Researcher: The target is LuxP, the periplasmic protein that binds autoinducer 2 in Vibrio. The site is a surface of loops and helices with a short stretch of strand, and the binder is a 71-residue minibinder.

Target sequence: MREFLLLLMVSVALAPRAYASSDYSIGVSVADLTNPYFVKMIKSIKSEVAELPNKSIDVIVRSSAYDLDRQIQQIESFIDKKVDLIMLVASDELAIAPAVIRAQRAGIRVIAVDVRASGADVTITTDNIQAGEISCLNLVNKLNEKGKVLIINGPPVSASLDRVAGCKSVLNDYPDIELLDANLNGTGSYDGGLEAMAYALHAYEKIDGVFAINDPTALGAEQALLQSGAHVWITSVDGAPLVIEALKENRQNWLGTAAQFPAQMSSKAVQIGLELIGGGKVEKELVLIQPEFINASNYRAFSGW

Starting binder: MKTEEDFIKKLKDVKDETVEKIIELIDDPSLSEKELYEEIQKVLKEKRRKRAEIKDDFSDMPELNKLQLYF

Predicted complex (target, then binder):
Amino acid sequence: MREFLLLLMVSVALAPRAYASSDYSIGVSVADLTNPYFVKMIKSIKSEVAELPNKSIDVIVRSSAYDLDRQIQQIESFIDKKVDLIMLVASDELAIAPAVIRAQRAGIRVIAVDVRASGADVTITTDNIQAGEISCLNLVNKLNEKGKVLIINGPPVSASLDRVAGCKSVLNDYPDIELLDANLNGTGSYDGGLEAMAYALHAYEKIDGVFAINDPTALGAEQALLQSGAHVWITSVDGAPLVIEALKENRQNWLGTAAQFPAQMSSKAVQIGLELIGGGKVEKELVLIQPEFINASNYRAFSGW
Amino acid sequence: MKTEEDFIKKLKDVKDETVEKIIELIDDPSLSEKELYEEIQKVLKEKRRKRAEIKDDFSDMPELNKLQLYF
Repeated sequence: MREFLLLLMVSVALAPRAYASSDYSIGVSVADLTNPYFVKMIKSIKSEVAELPNKSIDVIVRSSAYDLDRQIQQIESFIDKKVDLIMLVASDELAIAPAVIRAQRAGIRVIAVDVRASGADVTITTDNIQAGEISCLNLVNKLNEKGKVLIINGPPVSASLDRVAGCKSVLNDYPDIELLDANLNGTGSYDGGLEAMAYALHAYEKIDGVFAINDPTALGAEQALLQSGAHVWITSVDGAPLVIEALKENRQNWLGTAAQFPAQMSSKAVQIGLELIGGGKVEKELVLIQPEFINASNYRAFSGW
Repeated sequence: MKTEEDFIKKLKDVKDETVEKIIELIDDPSLSEKELYEEIQKVLKEKRRKRAEIKDDFSDMPELNKLQLYF
């Protein structure tokens, strides 16, 4: 009789409860899992939490597809699940704020990652103004301060807006540089970049350089250039493996890319998130990660994402 | 019967299916990062094929074509 009770208690203690529940849970809402940047971010978050020696953390991933209403529902779902932390790539910097505040009122800490989200406890992002500045300064220098430049824009989130603003601020300093267009929306995607570049090649007689706000858009633009036979110098943002390969192969349109560091960003988000769950104070509300311009001259020293 | 709402729903359904497949690939411990990237490219090729079929199905409503960029 006593031996059966001990066996039952040991079985209950060792098997189902230890593996069925986590110590914490994290809700992650990213913009677009068809973009390898966000895939690397998710992989890095999962790897970082899996390596924690004495913690079991459940990571729940959703993609908003840049749809604000969808992202609001994802935040509501995280609240209903009682997650300990939300990591958020906001679909709309300002309009997401009511949902962020509601999560915080439910006791959930909110980290904005990649882009700003109004009301978040902490924002961890690339210096996107600088990314736009260095990408477009490299175009201006390549063009010897004269020529016609196109910007292929993206979804209206802070990363796109800040990169475009940084680029424009540089181009405005060069009176012999003509900004042809900055309003073509490549959607941050290969297909959108292809369509935007193809349109621009018909709309403008001559294009000397293009800044695409991210690498997928730039890779789409490259395809349009190959199909047309036009030569346009390309800069972009991300430092993605396919663009590093383009630089290694010395592909003719590629000038360079302002690299981001999604693994570093994800590691910082996990570190800060665990401190916040533990009742820690926010030391900085904004963490900026500096971009690095990668080109044919320095790609060998680039350690990658 | 074809509406803007139907077009958007079909695009969202393809996006949701694609996201689910990519999450499954991310969670596959047998894939290296290079293999993961290669498998994701296959999933994206299939997404483009399905979107082309949707575009063809709505070819009598060409005003909807720009909406594909958002879904």

Modeller: Every structure and outcome here comes from computed models of the interface, and none is measured.

Researcher: Is D16Q/I26M in the binder beneficial, detrimental or neutral?

Modeller: Neutral, by prediction. Both swaps are in helix 1: one removes a negative charge, and the other trades a branched hydrophobic side chain for a flexible one. Neither the start nor this variant can be placed reliably on the target, so contacts offer no explanation. The start remains the working design.

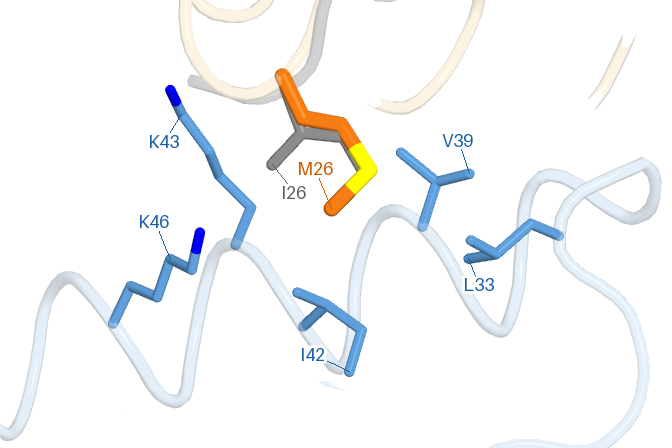
I26M near target L33, V39, I42, K43 and K46, with the old side chain gray, the new one orange and target residues blue. Dashes in these pictures mark polar contacts in a single prediction; the description keeps to bonds found in a majority of the models.

Researcher: What happens to affinity with I26D?

Modeller: Predicted affinity falls. A short, charged side chain replaces a hydrophobic one. That could be costly if position 26 is buried, but the pose is too uncertain to tell.

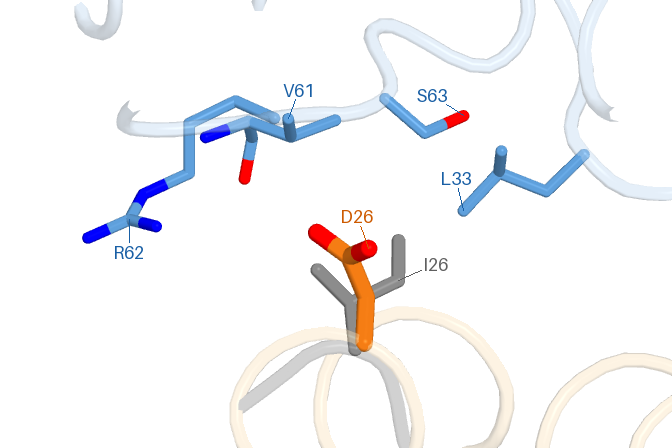
I26D near target L33, V61, R62 and S63, with the old binder laid onto the new pose.

Researcher: Does the binder bind better with D16N?

Modeller: No, it is predicted to bind about the same. Asparagine keeps the size of aspartate and drops its charge. The placement is still unsettled, but that charge seems to matter little in the starting design.

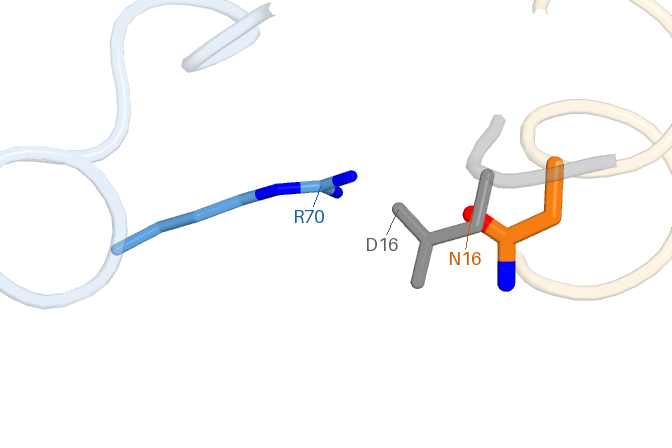
D16N near target R70.

Researcher: Which label fits I23Y?

Modeller: Neutral, as modelled. The binder now takes a definite pose, with Y23 of helix 1 resting against target L33 and V61 and hydrogen bonding to the backbone of target S63. These contacts bring no clear gain, and the swap is not kept.

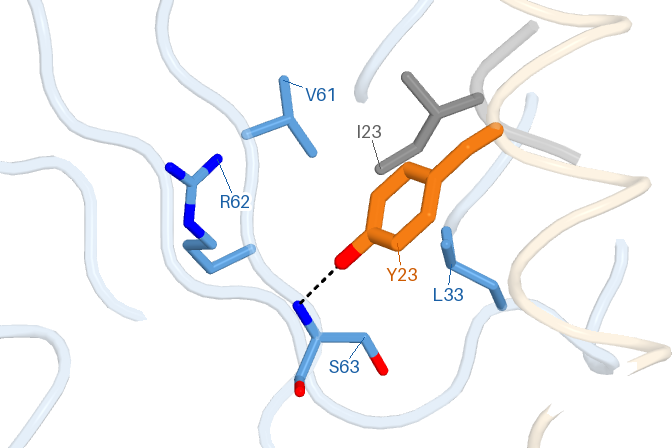
I23Y near target L33, V61, R62 and S63.

Researcher: How does affinity respond to I26W/L69K?

Modeller: It is expected to fall. Helix 1 receives a much bulkier ring, and the binder's terminal loop exchanges a hydrophobic residue for a positive charge. There is no dependable pose, and the loss cannot be assigned to either swap.

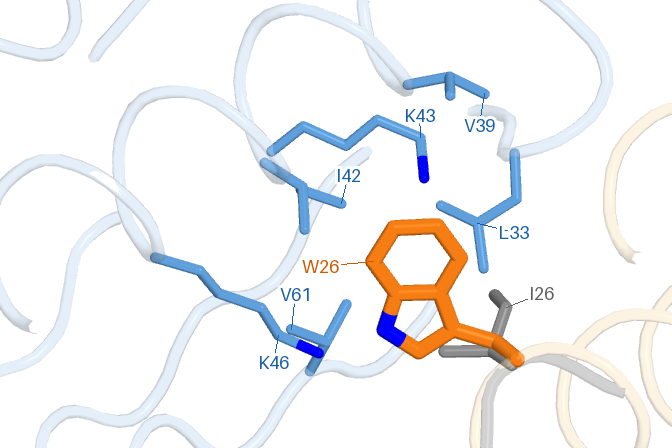
I26W near target L33, V39, I42, K43, K46 and V61, with the old binder laid onto the new pose.

Researcher: Is binding better with I26K?

Modeller: No, the prediction is worse, again without a reliable placement. Both charges fare poorly here, which suggests that the trouble is lost hydrophobic character.

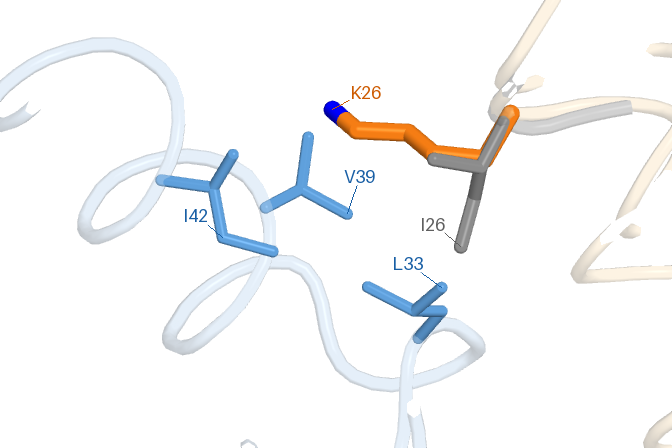
I26K near target L33, V39 and I42, with the old binder laid onto the new pose.

Researcher: How would you class E33S?

Modeller: As neutral in the predictions. A small hydroxyl side chain replaces an acid in helix 2. How this variant docks is unclear, so no contact accounts for the result.

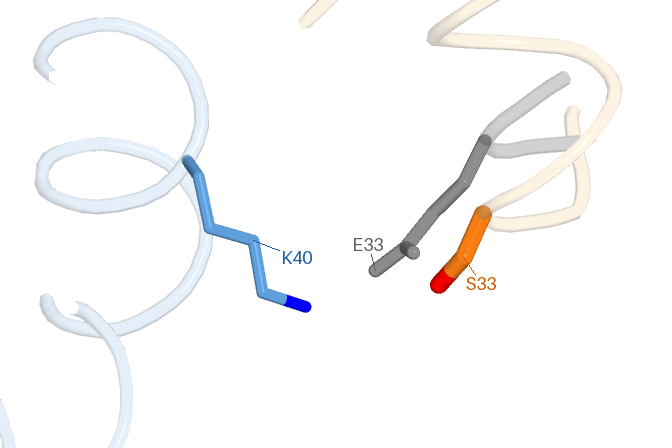
E33S near target K40.

Researcher: What does L31F do to affinity?

Modeller: Computed affinity holds steady. The loop between the binder's helices seems to tolerate an aromatic ring in place of leucine, though the pose stays unresolved.

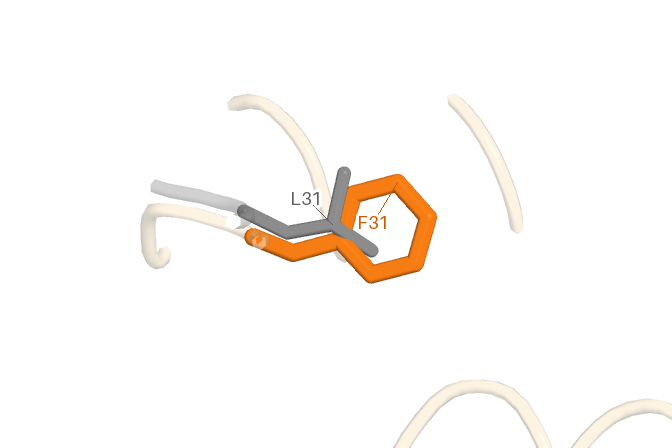
L31F, with no target residue close enough to be drawn.

Researcher: Does I26Q improve binding?

Modeller: No, predicted binding is worse. There are no trustworthy contacts to compare, but glutamine is polar and uncharged, so polarity alone may be unwelcome here. Only methionine, paired with D16Q, substitutes without a loss.

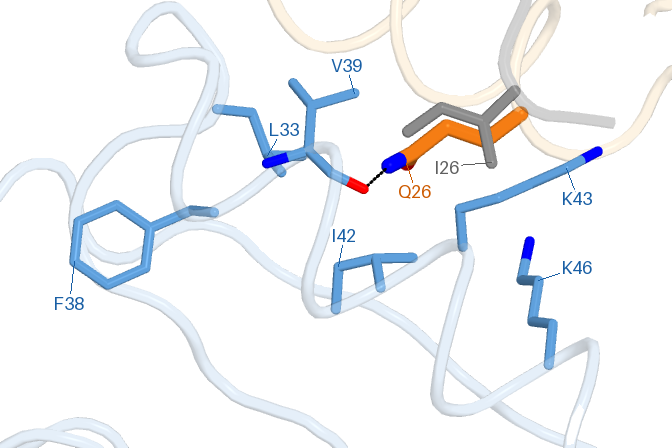
I26Q near target L33, F38, V39, I42, K43 and K46.

Researcher: Is V19N beneficial, detrimental or neutral?

Modeller: Beneficial, by prediction, and this variant becomes the working design. The uncertain placement gives way to a defined one. N19, in helix 1, lies against target L33 and S63, hydrogen bonding to S63 and to the backbone of L33. Hydrogen bonds are directional, so the amide may help fix the helix in one orientation.

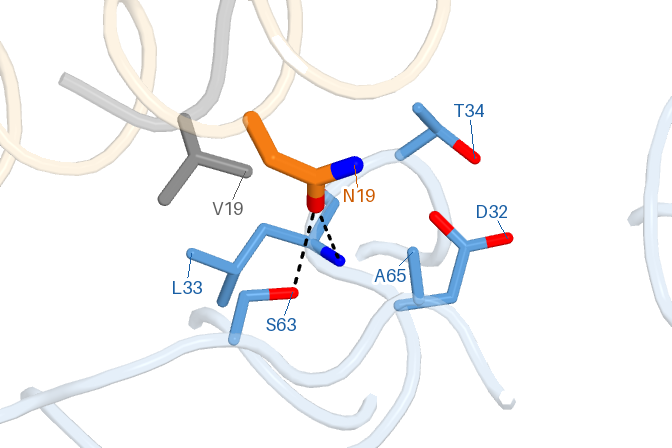
V19N near target D32, L33, T34, S63 and A65.

Researcher: What happens to affinity when Q68Y is added?

Modeller: Modelled affinity is about unchanged. Q68, in the terminal loop, only grazes target E195, and Y68 finds no lasting partner. Nearby, binder L69 now meets target G192 and binder Y70 meets target T187, with no net benefit. The working design keeps Q68.

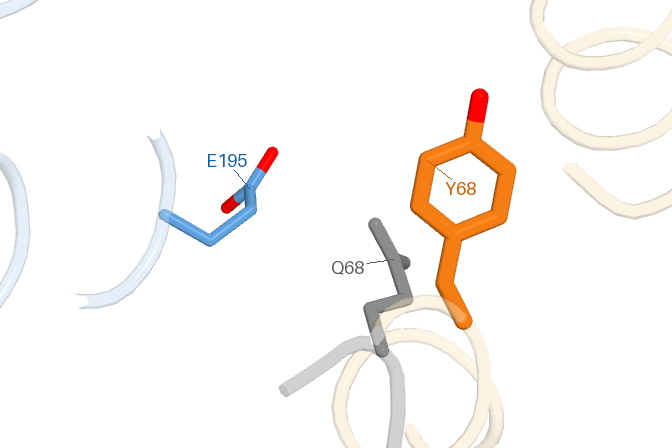
Q68Y near target E195.

Researcher: Does the binder bind better with K15Y?

Modeller: Yes, it is predicted to bind far better, and the swap is kept. K15, in helix 1, rests on target A65. Y15 keeps that contact, adds packing against target T34, and hydrogen bonds to target D32 and S63. Tyrosine probably suits this spot because its rigid ring covers small side chains while its hydroxyl reaches polar partners.

Elsewhere, the backbone of binder I26 gains a hydrogen bond to target K43, and binder Q41 and L44 settle against target L242 and P36, respectively. Binder N19 loses its bond to the backbone of target L33.

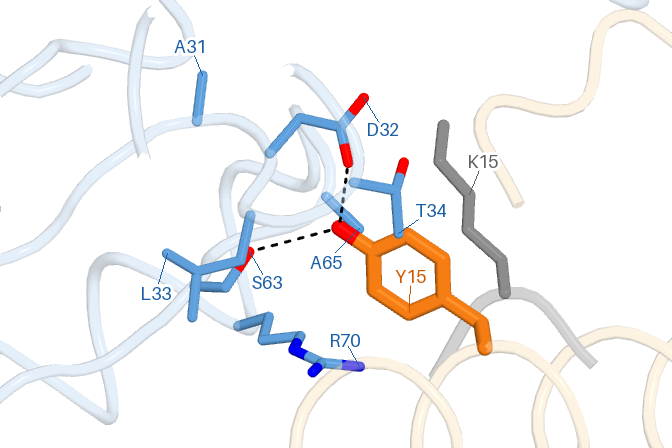
K15Y near target A31, D32, L33, T34, S63, A65 and R70.

Researcher: Which label goes to N19V/K47R?

Modeller: Beneficial, as computed, and both swaps are carried forward. In the working design, N19 only brushes target L33, T34, S63 and R70, whereas the restored valine packs against L33 and S63. In helix 2, R47 keeps the lysine's contact with target T34 and adds a hydrogen bond to it. Binder F71 gains contact with target R70, while binder R51 loses its packing against target D191 and its salt bridge with target E195.

Asparagine may be useful at 19 only while it makes its hydrogen bonds, which would fit its benefit alongside K15. Still, these two swaps arrive together, so neither can take the credit alone.

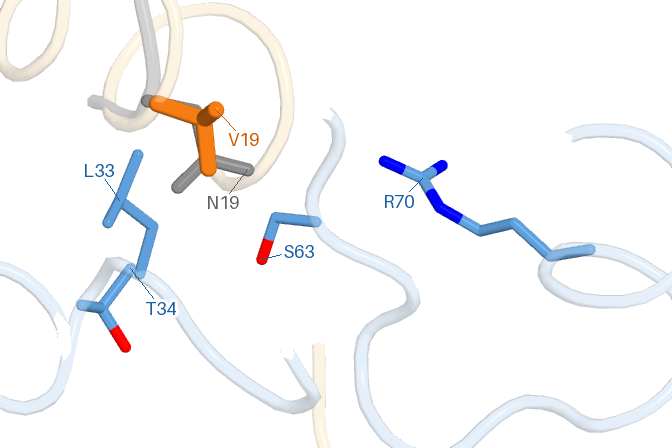
N19V near target L33, T34, S63 and R70.

Researcher: How does affinity change with Y37W/F71E?

Modeller: It is predicted to stay about level, so neither swap is kept. Y37, in helix 2, sits against target P36, P241 and L242 and hydrogen bonds to the L242 backbone. W37 keeps both prolines and reaches target V39, K40 and W305, but gives up L242. In the terminal loop, F71 lies on target A65 and R70, whereas E71 touches target T187 and brings its negative charge near target E195.

Binder T18 gains contact with target T34. Binder Q68 shifts its hydrogen bond with target N185 to that residue's backbone and meets target T187. Binder R48 and Y70 lose their packing against target D191 and Y66, respectively. The gains and losses may simply cancel.

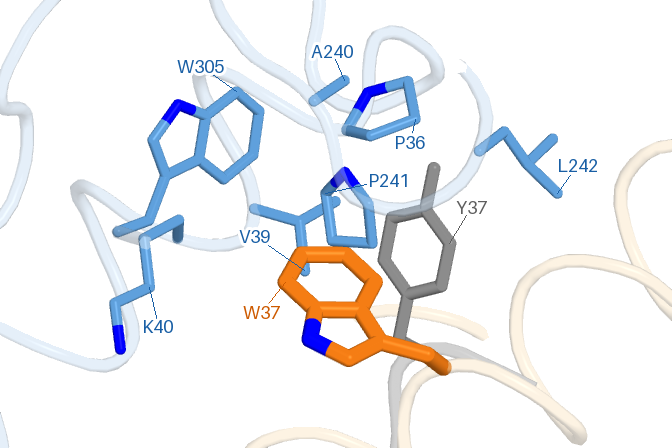
Y37W near target P36, V39, K40, A240, P241, L242 and W305.

Researcher: Which design comes out best overall?

Modeller: The start with K15Y/K47R, position 19 having returned to valine. It is predicted to bind far better than the start, and its interface is modelled with confidence.

Final binder: MKTEEDFIKKLKDVYDETVEKIIELIDDPSLSEKELYEEIQKVLKERRRKRAEIKDDFSDMPELNKLQLYF

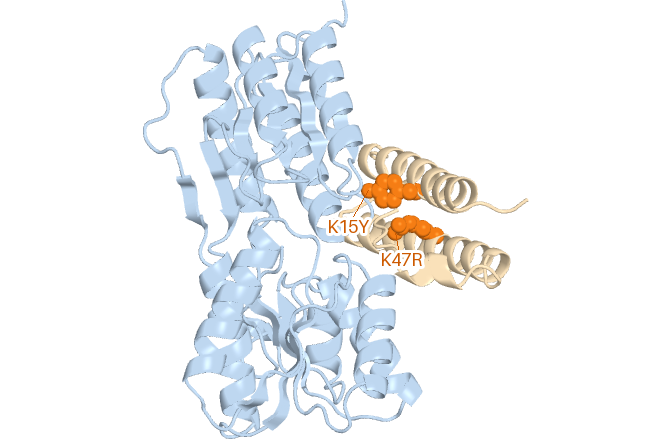
The final complex, with the target pale blue, the binder pale orange and the side chains that differ from the start as orange spheres.

Researcher: What does this target want from a binder?

Modeller: Above all, the predictions favor tyrosine at binder position 15, where it combines packing with hydrogen bonds to target D32 and S63. Further along helix 1, they favor medium-sized hydrophobic side chains: V19, I22 and I23 gather around target L33, and I26 lies against target V39, I42 and K43. On helix 2, the favored design has an aromatic residue at 37 against target P36 and P241, and arginine at 47 bonding to target T34, though the case for R47 is shared with V19. In the terminal loop, Q68 and Y70 hydrogen bond to target N185.

Modelled salt bridges join binder D16, D27 and E33 to target R70, K46 and K40, and binder R51 and K55 to target D191 and E195. Their worth is less certain, since removing the charge at 16 or 33 changes little in the starting design.

The predictions argue most clearly against charged or polar side chains at binder position 26. Tryptophan there is also suspect, although it appears only together with L69K.